# Nanobody variants against a Vibrionales acyl-CoA synthetase

The target is an acyl-CoA synthetase from Vibrionales, possibly a single domain of it.

Target sequence: MKKLIVLASTLVLSTTAFAATKTAILETTLKSDTFVTEAEAYDAGANLMEELSTKSSFELSRELPQFRNTTKYNSFKIDDANMEVKKITNMSGDVHYQAAITVDYRYTYKDGRSS

Starting nanobody: DVQLVESGGGLVQAGGSLRLSCAASGFTFSDYNMYWGRQAPGKGREWVSDILQTPVFKYYASSVKGRFTISRDNAKNTLYLQMNNLKPEDTALYYCVKRPPGSRRPADLVWGQGTQVTVSS

Backbone model:
């Protein structure tokens, strides 16, 4: 039977280490509810676009996908936001409409390593 | 007092390109959402593309997505529509439209006189 020996790790202090700041560039799609008419979906999408256009970086950081645990919450920026209304036909042949907003955005994060 | 003057229309063959401009005056251009509408012969007015006062926010009718690009230059009080890969069904009178933020009421819209785009097959 082998015993696992755990050695204490020595903490190495680096007085000159700085986390490297990096930029993530991402795309996501935000969707409205579905509606019976195209005009309703358009109105819902336009409302979402206007709401999105007034959000702070902090508000964006809570609503847009991020994949880093060191994200700077004040660094979110929307580079492009485009909306279209899509026609959706279910398996029963019912037709509905939904706004889809494609959001291209960026944020910065720190790579926890020194340069 | 508000004036919207469209230009850049003309006759073009299918597959061609045109760039429309709209010179705006009589209001603080950067405070307003703007869009392009169009009206084909014998048809009602159709929404084409919208751009918010924050210009990275824009959207398109499905019939023009990927072919048309809306933009604005707030320093020049000018709205643009770049139209690529034009099709005969794009033939219409194109209108520049001013829309206040947060309103979609037809009564709040101000329309230009329009510029004619004719796409031959």
């Amino acid at each position: 039977m082998k015993k696992l020996i755990v050695l204490a790790s020595t903490l190495v202090l680096s007085t000159t280490a700085f986390a490297a700041t990096k930029t993530a560039i991402l795309e996501t799609t935000l969707k409205s509810d579905t509606f019976v008419t195209e005009a309703e979906a358009y109105d819902a999408g336009a409302n979402l676009m206007e709401e999105l256009s007034t959000k702070s970086s902090f508000e964006l950081s809570r609503e847009l996908p991020q994949f880093r645990n060191t994200t700077k919450y004040n660094s979110f920026k929307i580079d492009d936001a485009n909306m279209e209304v899509k026609k959706i036909t279910n398996m029963s042949g019912d037709v509905h409409y939904q706004a889809a907003i494609t959001v291209d955005y960026r944020y910065t994060y720190k790579d926890g390593r020194s340069s | 007092d508000v004036q919207l003057v469209e230009s850049g229309g003309g006759l073009v063959q299918a597959g061609g390109s045109l760039r429309l401009s709209c010179a705006a005056s009589g209001f603080t251009f950067s405070d307003y959402n703007m869009y392009w509408g169009r009206q084909a012969p014998g048809k009602g007015r159709e929404w084409v593309s919208d751009i918010l006062q924050t210009p990275v926010f824009k959207y398109y009718a499905s019939s023009v997505k990927g072919r048309f690009t809306i933009s604005r230059d707030n320093a020049k009080n000018t709205l643009y529509l770049q139209m690529n890969n034009l099709k005969p069904e794009d033939t219409a009178l194109y209108y520049c439209v001013k829309r206040p933020p947060g309103s979609r009421r037809p009564a709040d819209l101000v329309w230009g006189q329009g510029t004619q785009v004719t796409v031959s097959s």

The target's site pairs a helical surface (Y42, D43, A46, N47, M49, E50, L52, S53) with strand residues I78 to V85. Numbering is sequential along each chain, without an antibody scheme. Every effect on binding described here, like every structure, is computed rather than measured. All changes are in the binder, and each mutant is built on the running best.

## F57→T

F57, in CDR2, rests against target M49, L52, S53, I78 and A81. With threonine here, predicted binding is far weaker, and the starting design stays. The model cannot place the mutant reliably. Threonine is probably too small and polar to cover this largely hydrophobic patch.

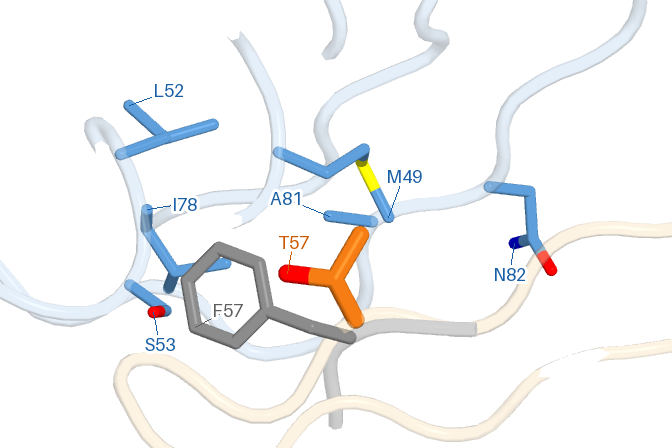
F57→T overlaid on the earlier pose near target M49, L52 and I78, with the old side chain gray, the new one orange and target residues blue. In every panel, a dashed line is a polar contact in that particular model; the discussion ignores those that don't recur across predictions.

## K58→R and Y59→K

In CDR2, K58 forms a salt bridge with target D80 and a backbone hydrogen bond with A81, while Y59 lies against target Y42, M49 and M83. The mutant is expected to be a stronger binder and becomes the running best.

R58 keeps lysine's contacts and adds hydrogen bonds to target N82 and the M83 backbone. K59 keeps tyrosine's partners and reaches target A46, while binder G102 loses its bond to target E50. Longer pairing with the strand may explain the gain, though neither change is tested alone.

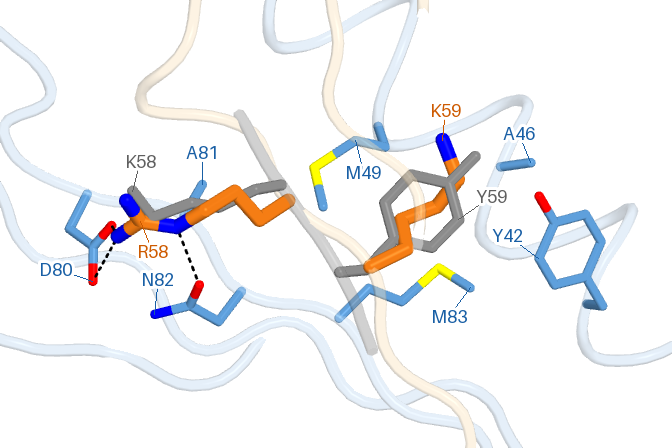
K58→R and Y59→K beside target Y42, D80, N82 and M83.

## L52→N and R104→T

Binder L52, in CDR2, touches target M49 and E50. R104, in CDR3, has a salt bridge to target D43 and a hydrogen bond to N47. By the model, this mutant is far less likely to bind, so it is dropped. No dependable pose emerges. Lost hydrophobic contact, lost charge pairing or both could be responsible.

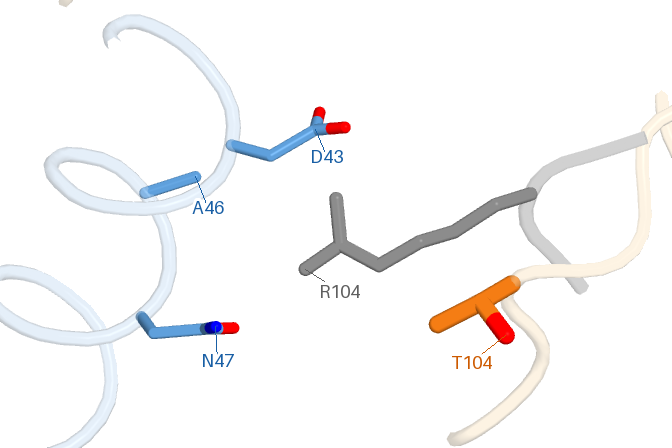
R104→T near target D43, A46 and N47.

## L52→F

The binder's leucine against target M49 and E50 becomes aromatic. Predicted binding is much weaker, and leucine stays. The mutant's placement is uncertain, but hydrophobicity alone seems insufficient, and the ring may not fit.

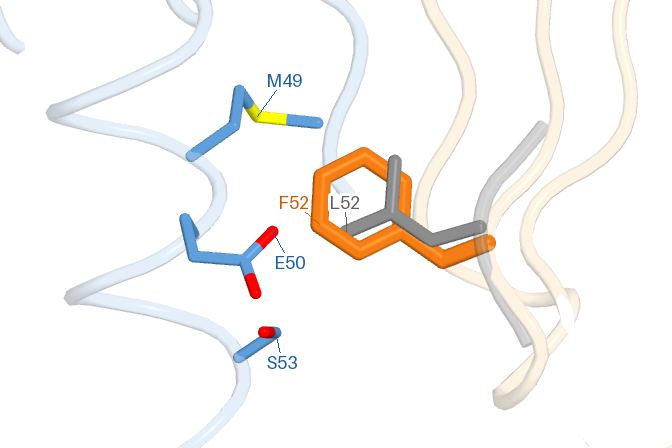
L52→F beside target M49, E50 and S53.

## Y35→L

Y35, in CDR1, only grazes target Y42. Leucine makes the nanobody more likely to bind, by the model, and is carried forward. L35 has no persistent target contact, so contacts do not explain the gain.

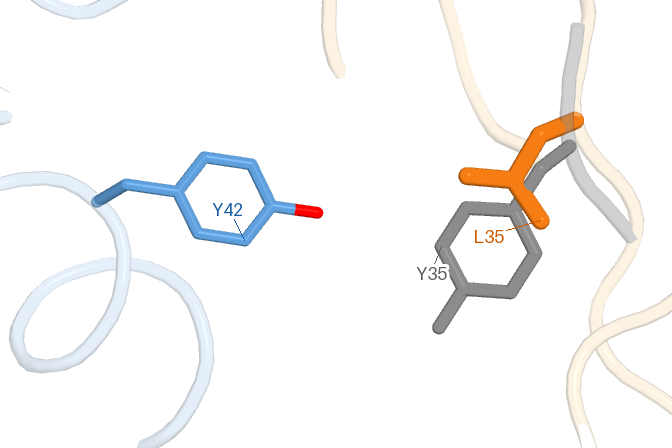
Y35→L near target Y42.

## L52→V and F57→W

Binder L52 now touches target M49, while F57 covers its patch between helix and strand. The mutant is expected to be a far weaker binder and is set aside. Its pose is unresolved. Valine may leave a gap, or tryptophan may crowd the patch.

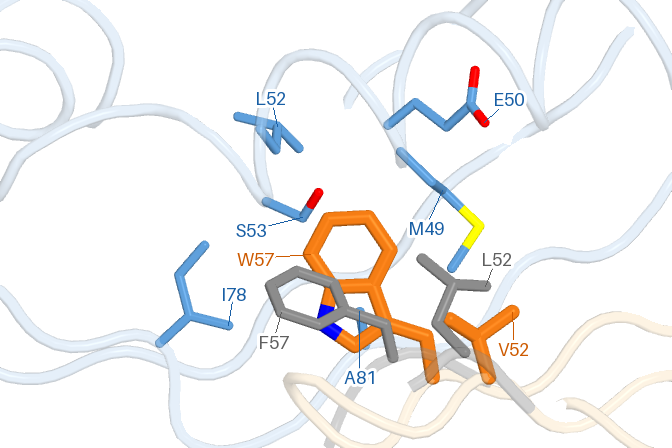
L52→V and F57→W near target M49, E50, S53 and I78.

## K59→Y

K59, which lies against target Y42 and M83, returns to tyrosine. Predicted binding is far stronger, and the running best now carries L35, R58 and Y59.

The ring contacts target Y42, M83 and E84. Elsewhere, binder D50 settles against target Y42, binder L52 regains target E50, and binder K65 forms a salt bridge with target E84. A broad ring probably seats this surface better than flexible lysine, suggesting that the earlier paired change succeeded despite K59.

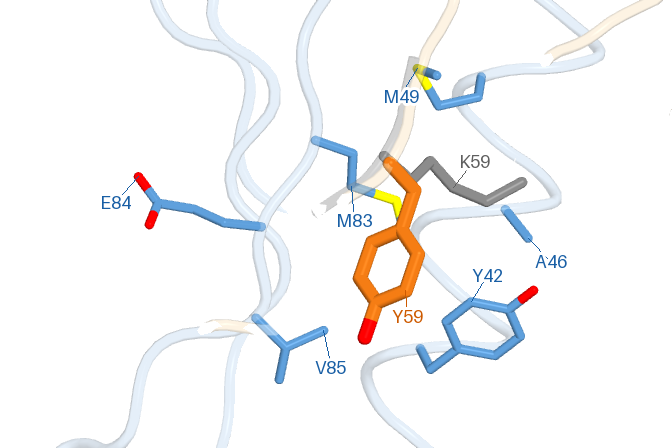
K59→Y among target Y42, M83 and E84.

## F57→K

Lysine replaces the ring that meets target M49, L52, S53, I78 and A81. The model makes binding far less likely, so F57 remains. There is no trustworthy pose, but burying a charge in this patch is plausibly costly.

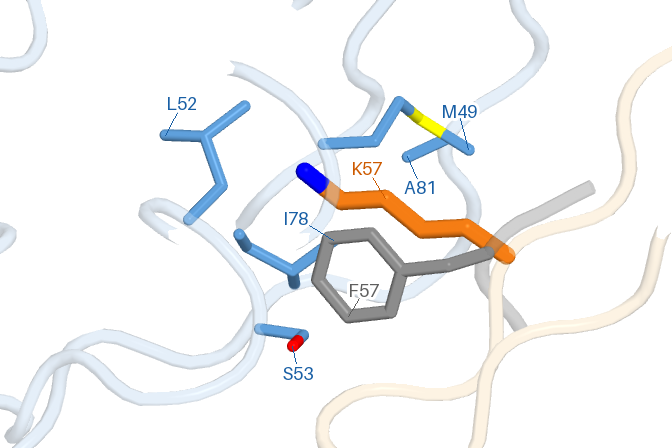
F57→K overlaid on the earlier pose near target M49, L52 and I78.

## L35→K

In the running best, L35 just brushes target Y42. The lysine mutant is expected to bind much more weakly and is discarded.

K35 finds no lasting partner. Binder R58 and Y60 lose their backbone bonds to target M83, and Y59 trades target E84 for A46 and M49. A charge here may shift the binder enough to loosen the strand pairing.

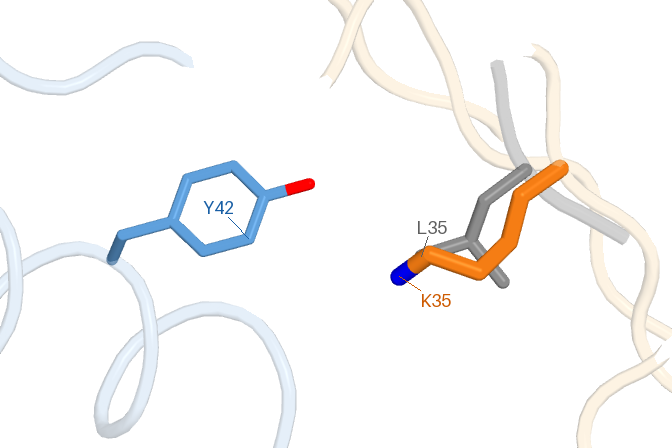
L35→K near target Y42.

## S103→R

S103, in CDR3, has only glancing contact with target E50. Predicted binding is about the same, and the running best stands. R103 makes no sustained contact, and binder R104 stops leaning on target N47. The added charge probably faces solvent.

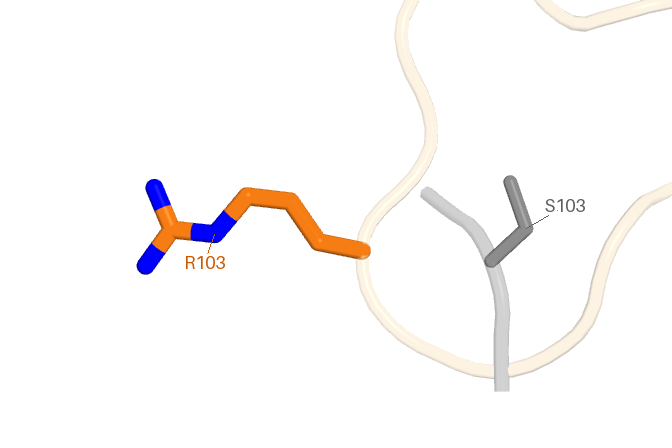
S103→R, with no target residue close enough to draw.

## V56→Y and R104→H

V56, in CDR2, touches target D79 and pairs with the A81 backbone. R104 rests against target N47 and hydrogen-bonds to it. Together, the changes leave the nanobody far less likely to bind, by the model, and neither is kept.

Both new residues preserve those contacts, and H104 adds target A46. The contacts leave the loss unexplained.

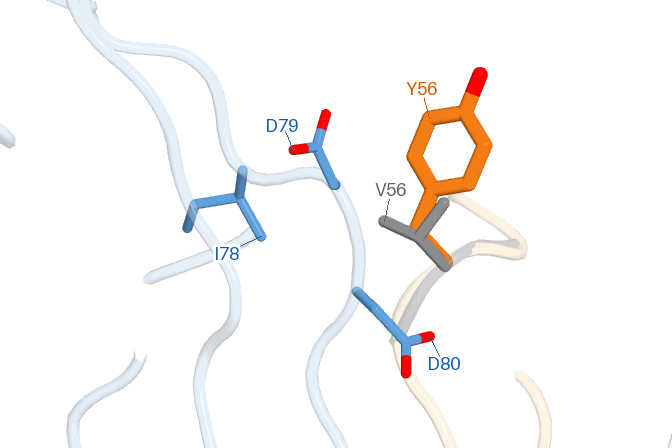
V56→Y beside target I78, D79 and D80.

## R99→H

R99, in CDR3, hydrogen-bonds to target Y42. Histidine gives much weaker predicted binding, so arginine stays. H99 has no stable target contact, and binder R104 shifts its packing from target N47 to A46. Histidine is probably too short to replace arginine's bond.

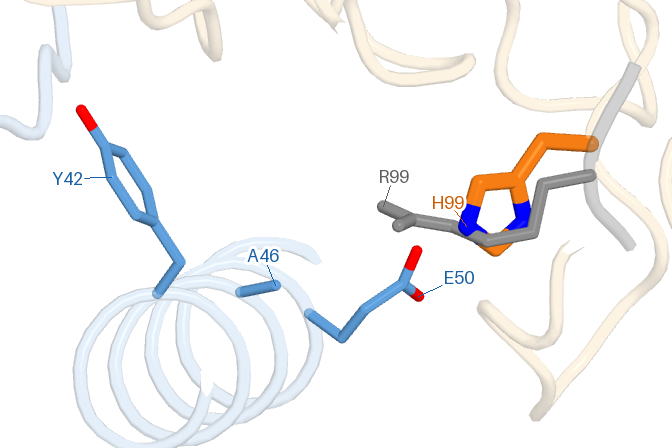
R99→H near target Y42, A46 and E50.

## F57→Q

Glutamine takes the place of the ring over target M49, L52, S53, I78 and A81. A far weaker binder is expected, and the change is dropped. Again no reliable pose results. With threonine and lysine faring similarly, this patch appears to need a sizeable nonpolar side chain.

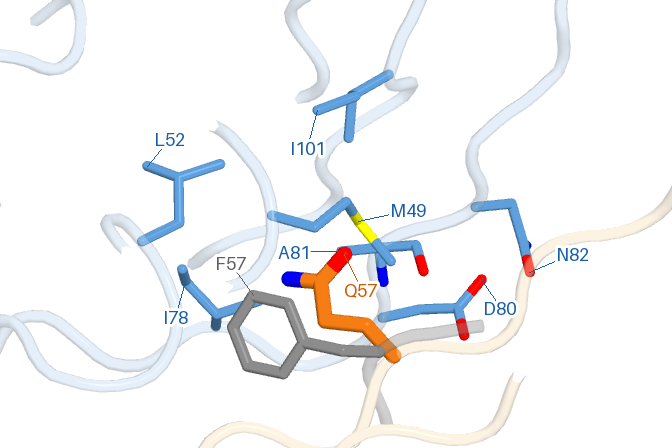
F57→Q overlaid on the earlier pose near target M49, I78 and A81.

## R58→L and R104→H

R58 has a salt bridge to target D80 and backbone bonds to A81 and M83, while R104 engages target N47. By the model, the mutant is about as likely to bind as the running best, which is retained.

L58 loses the salt bridge but keeps both backbone bonds, and H104 contacts target A46 and N47. Binder L52 loses target E50, and binder Y60 loses its bond to target M83. The salt bridge seems dispensable, although the changes could offset each other. Tolerance of H104 here also points toward Y56 as the earlier problem.

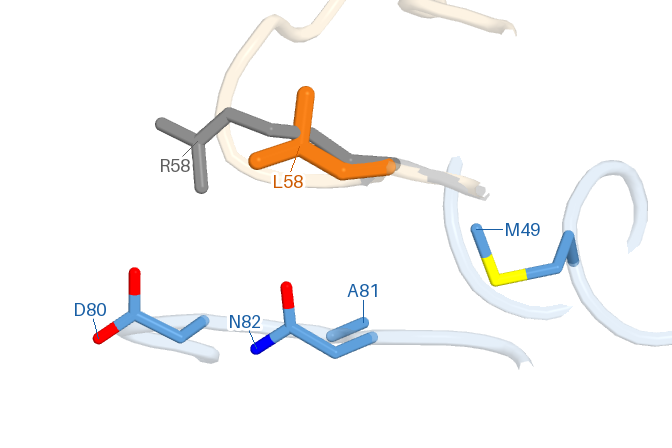
R58→L beside target D80, A81 and N82.

## L52→N and Y59→V

Binder L52 meets target M49 and E50, and Y59 meets target Y42, M83 and E84. Predicted binding weakens sharply, and both changes are discarded. The model settles on no convincing arrangement. Either change could remove important packing, and their effects cannot be separated.

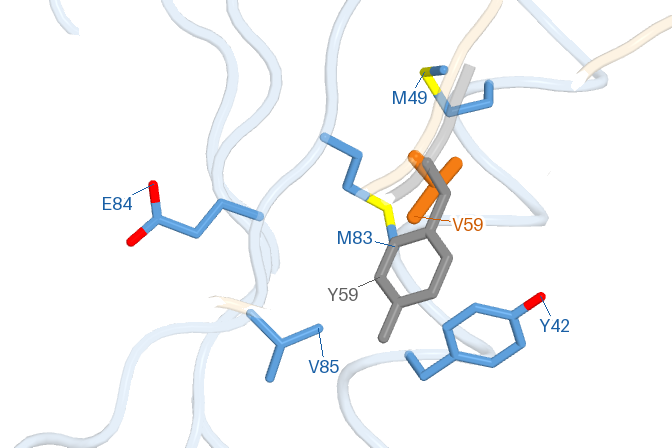
Y59→V near target Y42, M83 and E84.

## D50→T

D50, in CDR2, sits against target Y42 and hydrogen-bonds to it. This mutant is expected to be a much weaker binder, so aspartate remains.

T50 holds no regular target contact. Binder R58 and Y60 lose their backbone bonds to target M83, and Y59 loses target E84. The aspartate may help align the binder with the strand.

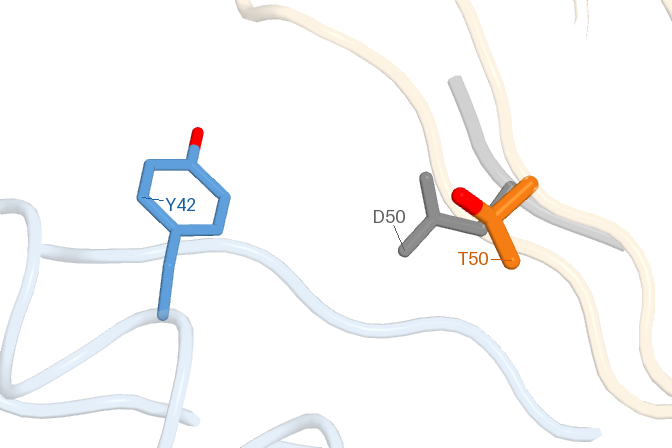
D50→T beside target Y42.

## P101→S

P101, in CDR3, skims target E50. Predicted binding is essentially unchanged, and proline is kept. S101 hydrogen-bonds to target E50, and binder R104 gains contact with target A46. The new bond may do little more than replace one to water.

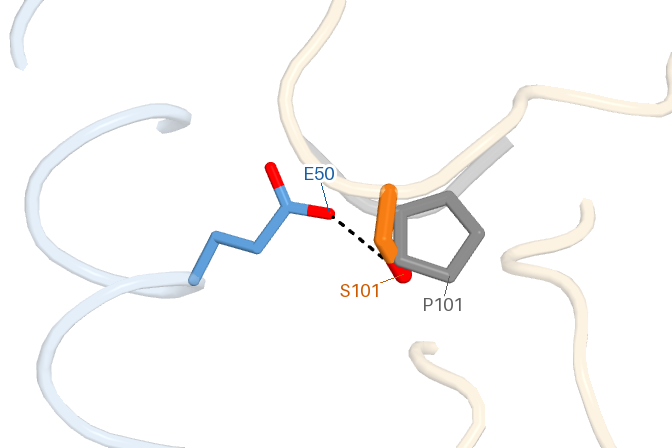
P101→S near target E50.

## The overall best and what the target wants

The best variant differs from the start by Y35→L and K58→R. It is expected to be a far stronger binder, and its interface is modelled with confidence.

Final sequence: DVQLVESGGGLVQAGGSLRLSCAASGFTFSDYNMLWGRQAPGKGREWVSDILQTPVFRYYASSVKGRFTISRDNAKNTLYLQMNNLKPEDTALYYCVKRPPGSRRPADLVWGQGTQVTVSS

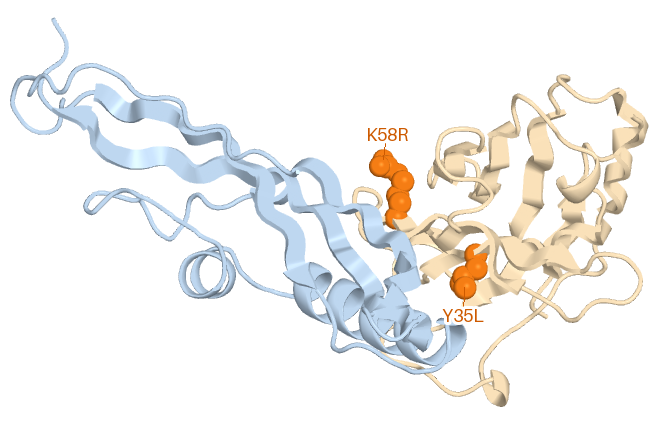
The whole final complex, with the target pale blue, the binder pale orange, and the Y35→L and K58→R side chains as orange spheres.

The predictions favor a binder that pairs with the target's strand while covering the neighboring helix. Binder V56, R58 and Y60 supply backbone bonds to the strand at target A81 and M83. Arginine suits position 58, though its charge may be optional.

For packing, they favor phenylalanine at binder position 57, leucine at 52 and tyrosine at 59, spread over target Y42, M49, I78 and M83. Binder D50 and R99 provide polar groups that reach target Y42, and uncharged leucine is preferred at nearby binder position 35.

The predictions argue against polar or charged replacements for F57, phenylalanine at 52, lysine at 35 or 59, threonine at 50 and histidine at 99. Tyrosine at 56 is suspect, but appears only in a paired change. Serine at 101 and arginine at 103 bring no predicted benefit, even on this acidic site.